The target was a lipocalin-like protein from Larkinella. Its binding site lay mostly on β-strands, where hydrophobic side chains sat among many acidic ones. All structures and binding outcomes described here came from computation, and none from experiment.

Target sequence: MKKVLLFLFVLIAFAACKKDNNDPQPDEKPVATPAEKVAGTYKLSSFHFIEGANEVELPTLPLVEGGKTVASGTAKMTKKSDGKVGLDLSLFIEGEGNVSLLEDQVIEVREVGSNFGLYVDGQRIGDADGGFIIFNISEKDPDTGEELKLAFNAKK

Starting design, a 64-residue minibinder: SILKKLREKKAIRKVVYLMLPLILKFGRVDVIYVPDDDTYYFYFRRGGGDSYVRIRPPRFRIRR

The two are predicted to dock like this:
């Protein structure tokens, strides 16, 4: 007799709880956006900077001397929105510490095939795949003929 | 443009001035004078390969 009454109470409680028609919804997790896939901190593997007669070309980074890193670079991509990141670009130089070149530079990230294109003001300025960045901008001053360039490769 | 903002901040001068003393400490720097530019170019080679670093410092003149 007592076992039958306990069974009915348990069944009623479970029936009231079972209003939802779903098991867990694994698909409720958002798909990573282009900005989220590109976001992260990358180490520069090369660096090239030109302003007229001034040029710094580092085909290989980091620079290591006597087992110690004496120069290196960092590119940090921070998500700002689904299709935008802020780029912080800096160099480390022994004796001086970090030198900031770009601070929160807005870059648009768009899918291009299986990878991502990087854009500023609608112009393609680089490529990324979430583990590697190619950045390359150049222009010539139309009035003075002065060459301007900033380029780097970076990987996680 | 990004490049014009960097020029306005004189960013490359800062990088050149900080890199030049470091590169000179390595003892593997080739210095080349380019007459047409009246400029000294500093080349840094690692080992005997094709890799090297170029830094074009601001112009300077030696008094005689």
């Amino acid at each position: 007799m007592k076992k039958v009454l306990l069974f009915l109470f348990v069944l009623i409680a479970f029936a009231a709880c079972k209003k939802d028609n779903n098991d867990p919804q694994p698909d409720e997790k958002p798909v990573a956006t282009p900005a989220e896939k590109v976001a992260g901190t990358y180490k520069l593997s090369s660096f090239h900077f030109i302003e007229g007669a001034n040029e710094v070309e580092l085909p290989t980074l980091p620079l290591v001397e006597g087992g110690k890193t004496v120069a290196s670079g960092t590119a940090k991509m921070t998500k700002k929105s689904d299709g935008k990141v802020g780029l912080d670009l800096s160099l480390f130089i022994e004796g001086e510490g970090n030198v900031s070149l770009l601070e929160d530079q807005v870059i648009e990230v768009r899918e291009v095939g299986s990878n991502f294109g990087l854009y500023v003001d609608g112009q393609r300025i680089g490529d990324a795949d979430g583990g590697f960045i190619i950045f390359n901008i150049s222009e010539k001053d139309p009035d003075t003929g002065e060459e301007l360039k900033l380029a780097f490769n970076a990987k996680k | 443009s990004i490049l014009k903002k960097l020029r306005e901040k004189k960013a490359i001068r800062k990088v050149v001035y900080l890199m030049l003393p470091l590169i000179l400490k390595f003892g593997r720097v080739d210095v080349i004078y380019v007459p047409d530019d009246d400029t000294y170019y500093f080349y840094f080679r690692r080992g005997g390969g094709d890799s090297y670093v170029r830094i074009r410092p601001p112009r300077f003149r030696i008094r005689r």

The binder initially met the target in three places. Helix 1 lay against target Leu102, Ile137 and Leu148, helix 2 covered target Phe49, Leu91 and Ile93, and strand 3 paired with the target strand carrying Glu55 and Glu57. Each round mutated the baseline, the best design up to that point, and was compared with it.

## Round 1: L3M

L3M, in helix 1, was predicted to leave binding essentially unchanged, and the baseline stood. Met3 kept the leucine's packing against target Ile137, Glu139, Leu148, Lys149 and Leu150, losing only Ser138. This patch apparently accepted either aliphatic side chain.

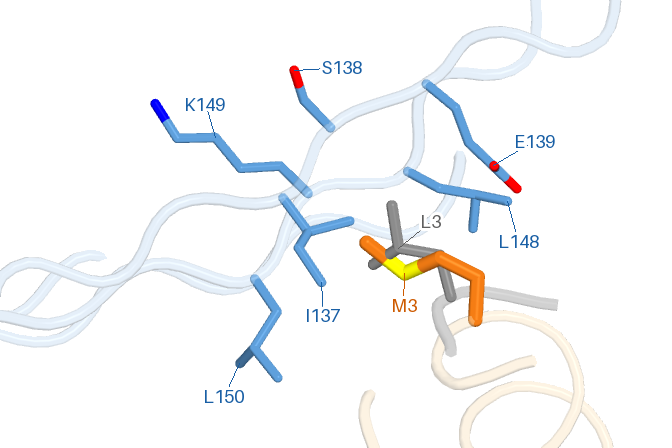
L3M beside target Ile137, Leu148 and Leu150, with the old side chain in gray, the new one in orange and target residues in blue. The close-ups each come from a single predicted structure, whose polar contacts are dashed; only those that persist from model to model count as bonds in the text.

## Round 2: M19K

M19K was predicted to impair binding severely and was discarded. In helix 2, Met19 had rested on target Leu58, Ala71 and Ile93, whereas the variant could not be placed reliably on the target. Lysine is similar in length, but burying its charge among nonpolar groups was probably too costly.

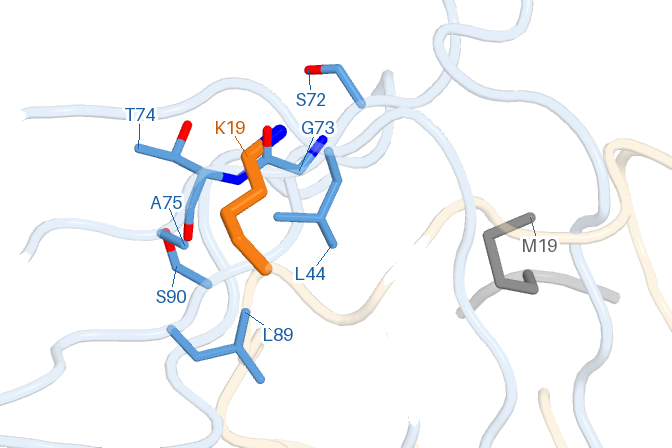
M19K superimposed on the baseline pose, near target Leu44, Ala75 and Leu89.

## Round 3: R7K/A11I/F26Y

Together, R7K/A11I/F26Y were predicted to be harmless but no improvement, so none was kept. Lys7 preserved the arginine's salt bridges to target Asp141 and Glu146. Ile11 in helix 2 added target Leu101 to its Phe49 contact, and the loop residue Tyr26 gained a hydrogen bond to target Glu94. Lost packing at binder Ile12, Val15 and Met19 may have offset these gains.

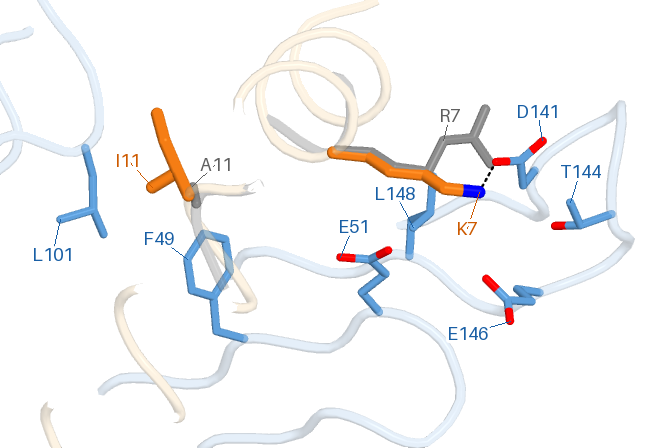
R7K and A11I with target Phe49, Leu101, Asp141 and Glu146.

## Round 4: P58D

P58D was predicted to have little effect on binding and was not retained. This loop proline had only grazed target Asn54, and the aspartate made no lasting contact, consistent with a position outside the interface proper.

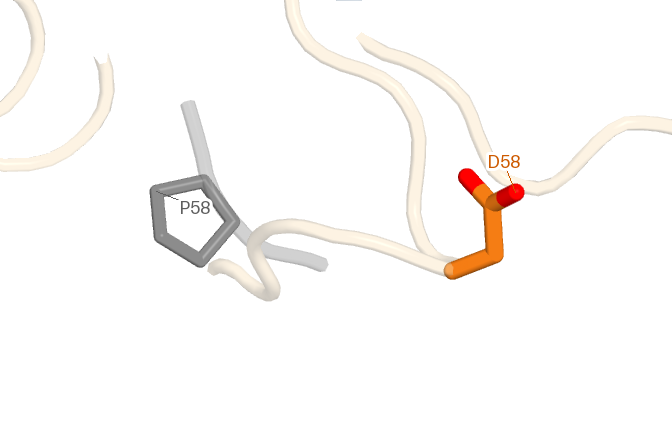
P58D with the baseline binder overlaid on the new pose and no target residue near enough to show.

## Round 5: V53P/I55V

The strand 3 pair V53P/I55V was predicted to weaken binding and was rejected. Val53 had packed against target Leu58 and Leu63, contacts that proline did not maintain, while binder position 55 was peripheral with either residue. Proline lacks a backbone NH and fits β-strands poorly, making it the likelier cause, though it was not tested alone.

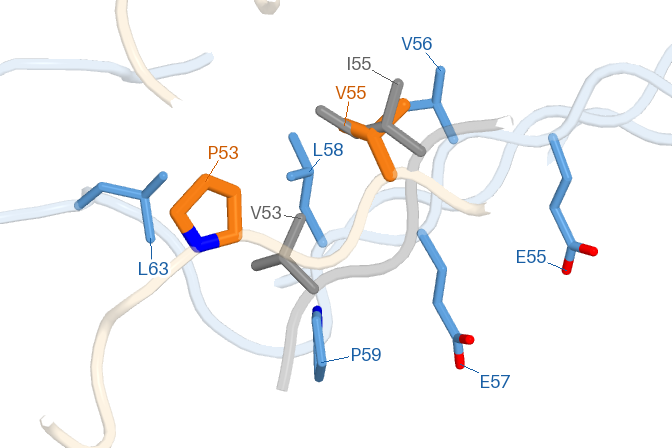
V53P and I55V alongside target Glu55, Val56, Glu57, Leu58 and Leu63.

## Round 6: L6S/Y52W

A large loss of binding was predicted for L6S/Y52W, which was dropped. No reliable complex emerged. Leu6 in helix 1 had covered target Phe49 and Leu102, which small, polar serine could hardly do. Tyr52 in strand 3 had only brushed target Glu57 and Pro59, but the bulkier tryptophan may also have contributed.

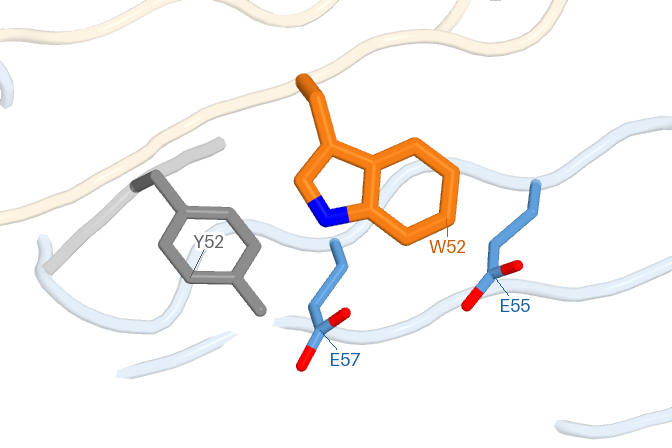
Y52W superimposed on the baseline pose, next to target Glu55 and Glu57.

## Round 7: L3K/V16S/R54Y

L3K/V16S/R54Y was predicted to diminish binding sharply and was set aside. The variant had no well-defined binding position. Lysine brought charge to the patch around target Ile137 and Leu150, and tyrosine could not reproduce the salt bridges from binder Arg54 to target Glu55 and Glu57. Either could explain the result, while Val16 in helix 2 had made only marginal contact with target Val56.

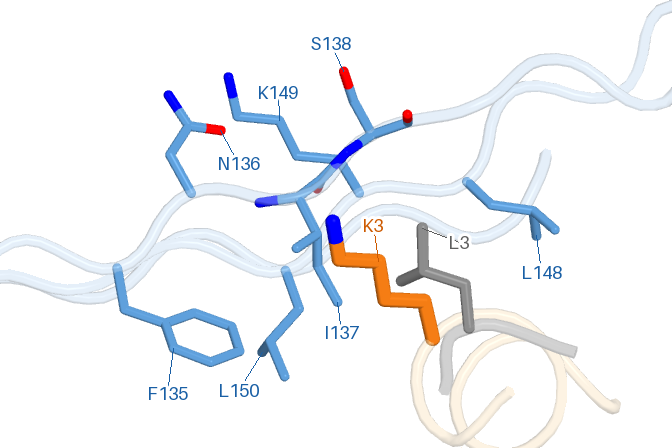
L3K superimposed on the baseline pose, among target Ile137, Leu148 and Leu150.

## Round 8: L18K

Binding was predicted to stay about level with L18K, so the baseline did not change. Lys18 in helix 2 retained the leucine's packing on target Ile93 and Glu96 and took over a Val99 contact from binder Lys14. Unlike neighboring position 19, this spot tolerated lysine, perhaps because its charge could remain exposed near the glutamate.

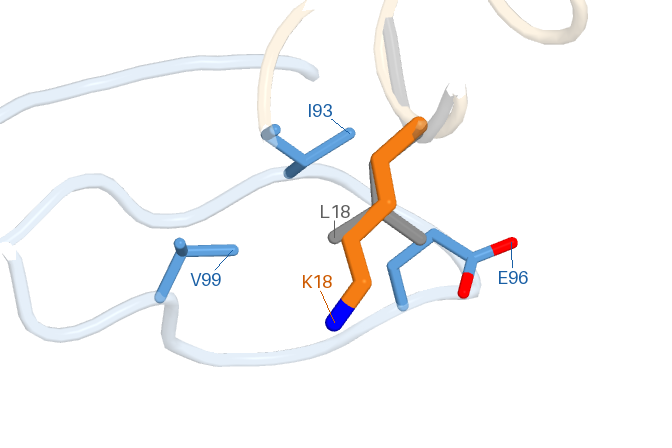
L18K with target Ile93, Glu96 and Val99.

## Round 9: I12L

I12L was predicted to improve binding and became the baseline. Leu12 in helix 2 still packed on target Phe49, Ile50, Glu51 and Asn54, but traded Glu55 for the hydrophobic Val56. Binder Phe44 gained target Leu58 and Leu63, although Val15, Met19 and Val53 each lost some packing. Moving the side-chain branch away from the backbone may have seated the helix better.

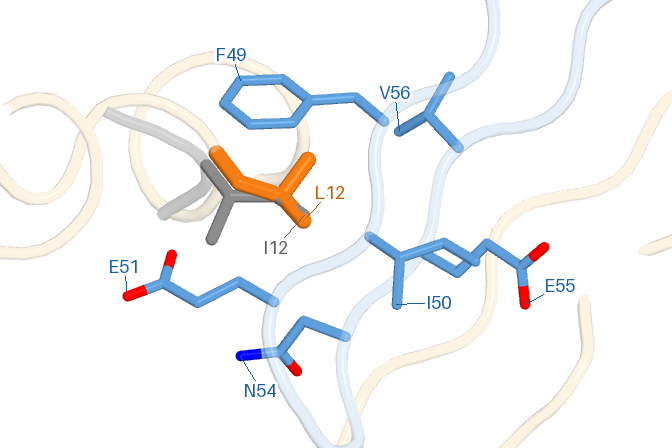
I12L with target Phe49, Ile50, Glu51, Asn54, Glu55 and Val56.

## Round 10: L18K/Y52R

L18K/Y52R was predicted to strengthen binding, and both mutations were carried forward. In the baseline, Tyr52 now hydrogen-bonded to target Glu55 and Glu57. Arg52 formed salt bridges with both and kept the backbone pairing with Glu57. Lys18 lay on target Glu96 and Val99, giving up Ile93. Since L18K alone had been neutral on the earlier baseline, the arginine's charge pairing was the more plausible source of the gain.

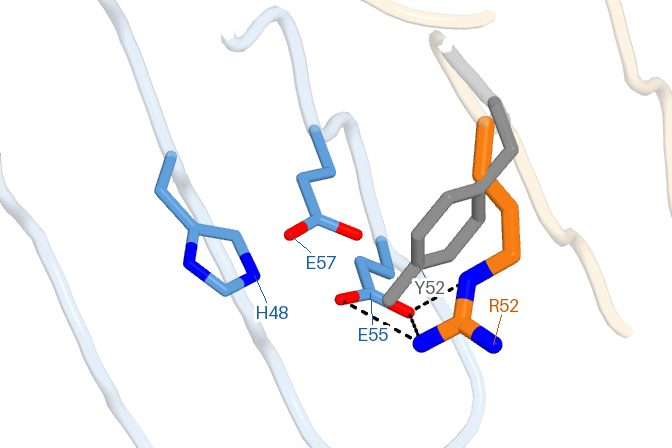
Y52R facing target His48, Glu55 and Glu57.

## Round 11: V15L/K25R/R61F

The combination V15L/K25R/R61F was predicted to boost binding and replaced the baseline. In helix 2, the longer Leu15 reached target Phe47 as well as Leu91, and Arg25 formed a salt bridge to target Glu94 where lysine had made no stable contact. Binder loop position 61 stayed clear of the target. Deeper packing and the new charge pair were both reasonable explanations, but neither was isolated.

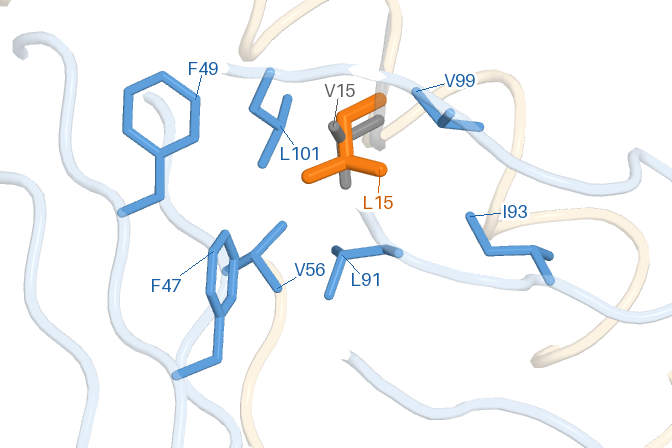
V15L among target Phe47, Phe49, Leu91 and Ile93.

## Round 12: R7K

On its own, R7K was predicted to be harmless, with no gain to justify keeping it. Lys7 maintained the salt bridges to target Asp141 and Glu146 but lost the packing on Leu148. Positive charge seemed to matter more here than side-chain shape.

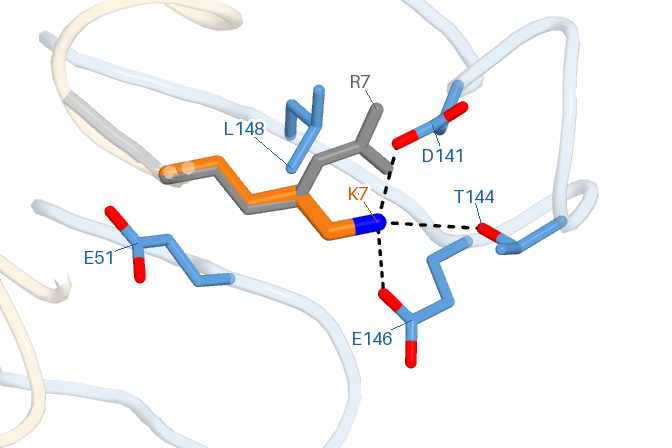
R7K with target Asp141, Glu146 and Leu148.

## Round 13: R7K/G27S

R7K/G27S was predicted to impair binding and was not adopted. Lys7 again held both salt bridges and added a hydrogen bond to target Thr144. Ser27 skimmed target Glu65, where glycine had made no steady contact, and binder Arg46 lost its packing on target Leu63 and Glu65. With R7K neutral alone, the loop mutation was the probable cause.

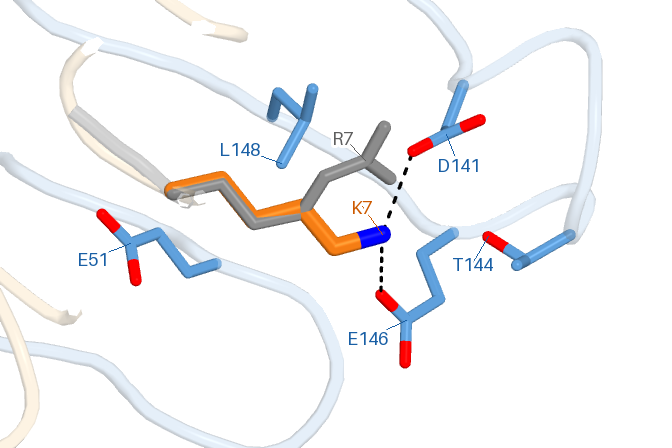
R7K with target Asp141, Thr144 and Glu146.

## Round 14: A11I/P57A

A11I/P57A was predicted to be very harmful and was discarded. Ile11 again added target Leu101 to Phe49, and Ala57 lightly touched target Ala53 and Asn54, which the loop proline had not. However, binder Phe44 lost target Leu58 and Leu63. A11I had been tolerated in round 3, so a loosened loop was one possible explanation, but the larger isoleucine might also have fitted this baseline less well.

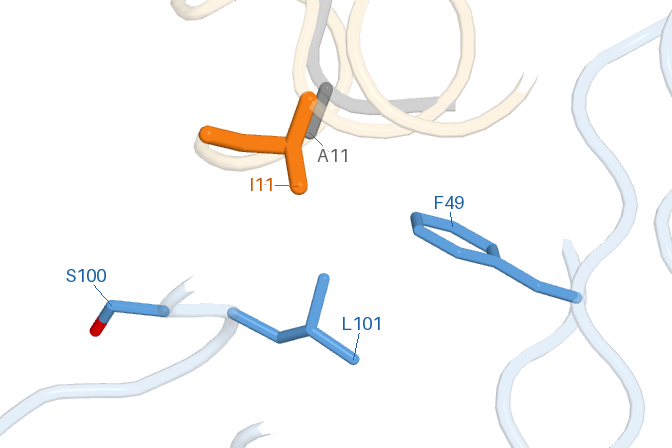
A11I near target Phe49, Ser100 and Leu101.

## Round 15: I2H/R54Y/R56L

I2H/R54Y/R56L was predicted to weaken binding greatly and was rejected. Its placement on the target was unresolved. Ile2 in helix 1 had packed on target Gln105, Val120 and Ile137. Arg54 had made a salt bridge to target Glu55 and hydrogen bonds to the Gly52 and Ala53 backbone, while the loop residue Arg56 lay on Ala53. The mutations disturbed two separate regions, so no single cause could be assigned.

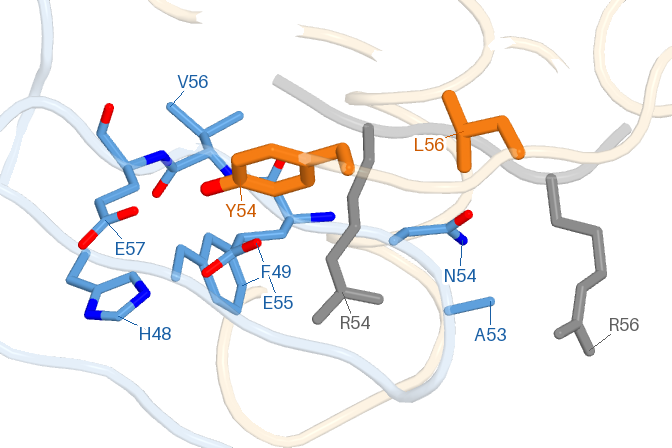
R54Y and R56L superimposed on the baseline pose, beside target Ala53, Asn54 and Glu55.

## Round 16: G27R

G27R was predicted to diminish binding, leaving the baseline in place. Arg27 only brushed target Glu65 and formed no salt bridge, so the contacts did not explain the loss. Taken with round 13, the result suggested that this binder loop needed a backbone conformation best suited to glycine.

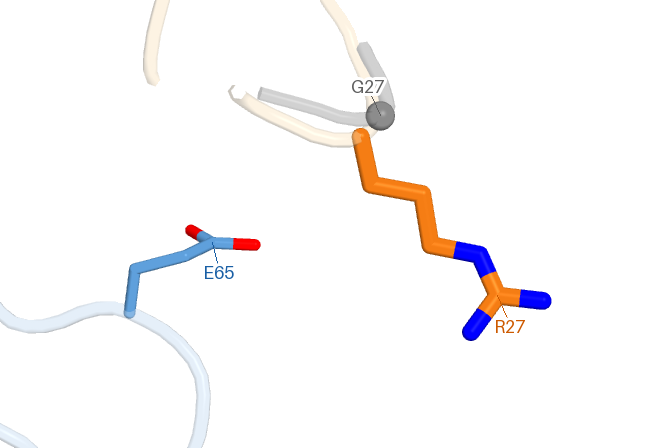
G27R next to target Glu65.

## Round 17: R46Y

R46Y was predicted to impair binding substantially and was dropped. The loop arginine had packed along target Leu63, Val64 and Glu65 and formed a salt bridge with Glu65. Tyrosine lost Val64 and the salt bridge, while binder Phe44 lost target Leu58 and Leu63 and binder Leu22 lost target Ile93. The rigid ring may have unseated this side of the interface.

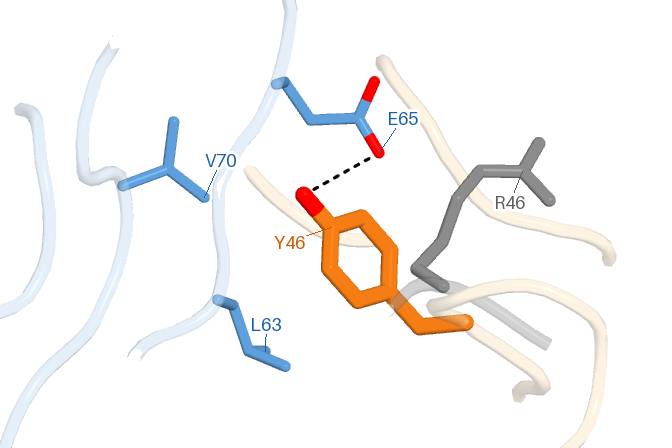
R46Y with target Leu63, Glu65 and Val70, the baseline binder overlaid on the new pose.

## Round 18: K4R/R7K/P58T

No clear change in binding was predicted for K4R/R7K/P58T, and the baseline was kept. Arg4 in helix 1, replacing a lysine with little contact, packed on target Pro142 and formed a salt bridge to Asp143. Lys7 held its acidic partners, and Thr58 remained away from the target. Binder Arg46 lost its salt bridge to target Glu65, so the charge pairs may simply have balanced out.

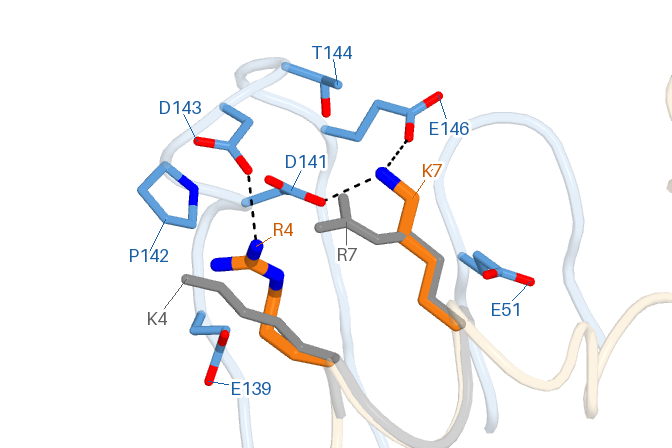
K4R and R7K with target Asp141, Pro142, Asp143 and Glu146.

## Round 19: K18E/R52F/R54L

K18E/R52F/R54L was predicted to be strongly harmful and was not retained. Glu18 kept its packing but placed a negative charge beside target Glu96. Phe52 and Leu54 hardly met the target, having lost the arginines' salt bridges and backbone pairing with Glu55 and Glu57. All three mutations removed positive charge facing acidic residues, a likely reason for the loss, though their shares were unknown.

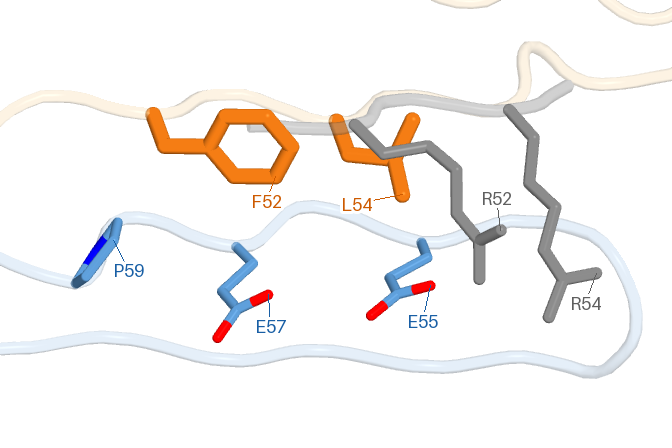
R52F and R54L with target Glu55, Glu57 and Pro59, the baseline binder overlaid on the new pose.

## What the predictions favored

The best design was the baseline from round 11, carrying I12L/V15L/L18K/K25R/Y52R/R61F. It was predicted to bind far better than the starting design, through a confidently modelled interface.

Final design: SILKKLREKKALRKLVYKMLPLILRFGRVDVIYVPDDDTYYFYFRRGGGDSRVRIRPPRFFIRR

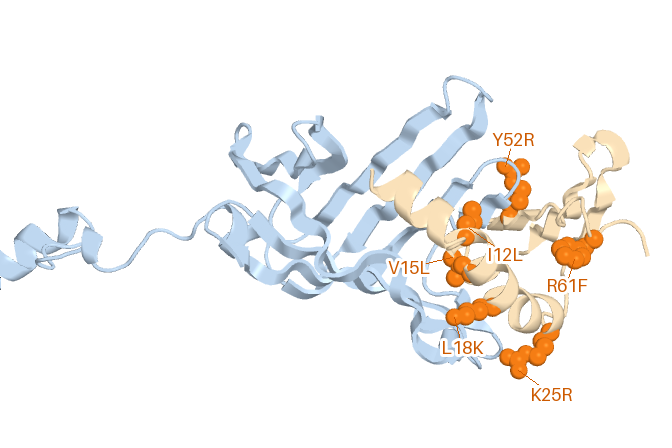
The final complex, with the target in pale blue, the binder in pale orange and side chains that differ from the start as orange spheres.

The predictions favored a hydrophobic face on both binder helices. Ile2, Leu3 and Leu6 covered target Ile137, Leu150 and Leu102, with methionine tolerated at position 3. Leu12, Leu15, Met19 and Leu22 covered target Phe49, Phe47, Leu58 and Ile93, and leucine was preferred to isoleucine at position 12. Binder Phe44 extended this surface to target Leu63.

Around that core, the predictions favored positive side chains facing the target's acids. These were binder Arg52 and Arg54 on the strand paired with target Glu55 and Glu57, Arg46 by Glu65, Arg25 by Glu94, and either arginine or lysine at position 7 by Asp141 and Glu146. Additional contacts at the margins did not necessarily help.

The clearest changes to avoid were lysine at binder position 19, tyrosine at 46 and replacement of Gly27. Less certainly, because they were tested only in combination, the predictions disfavored polar residues at binder positions 2, 3 and 6, proline in strand 3, loss of Pro57, and uncharged replacements for the arginines facing the target's acidic strand.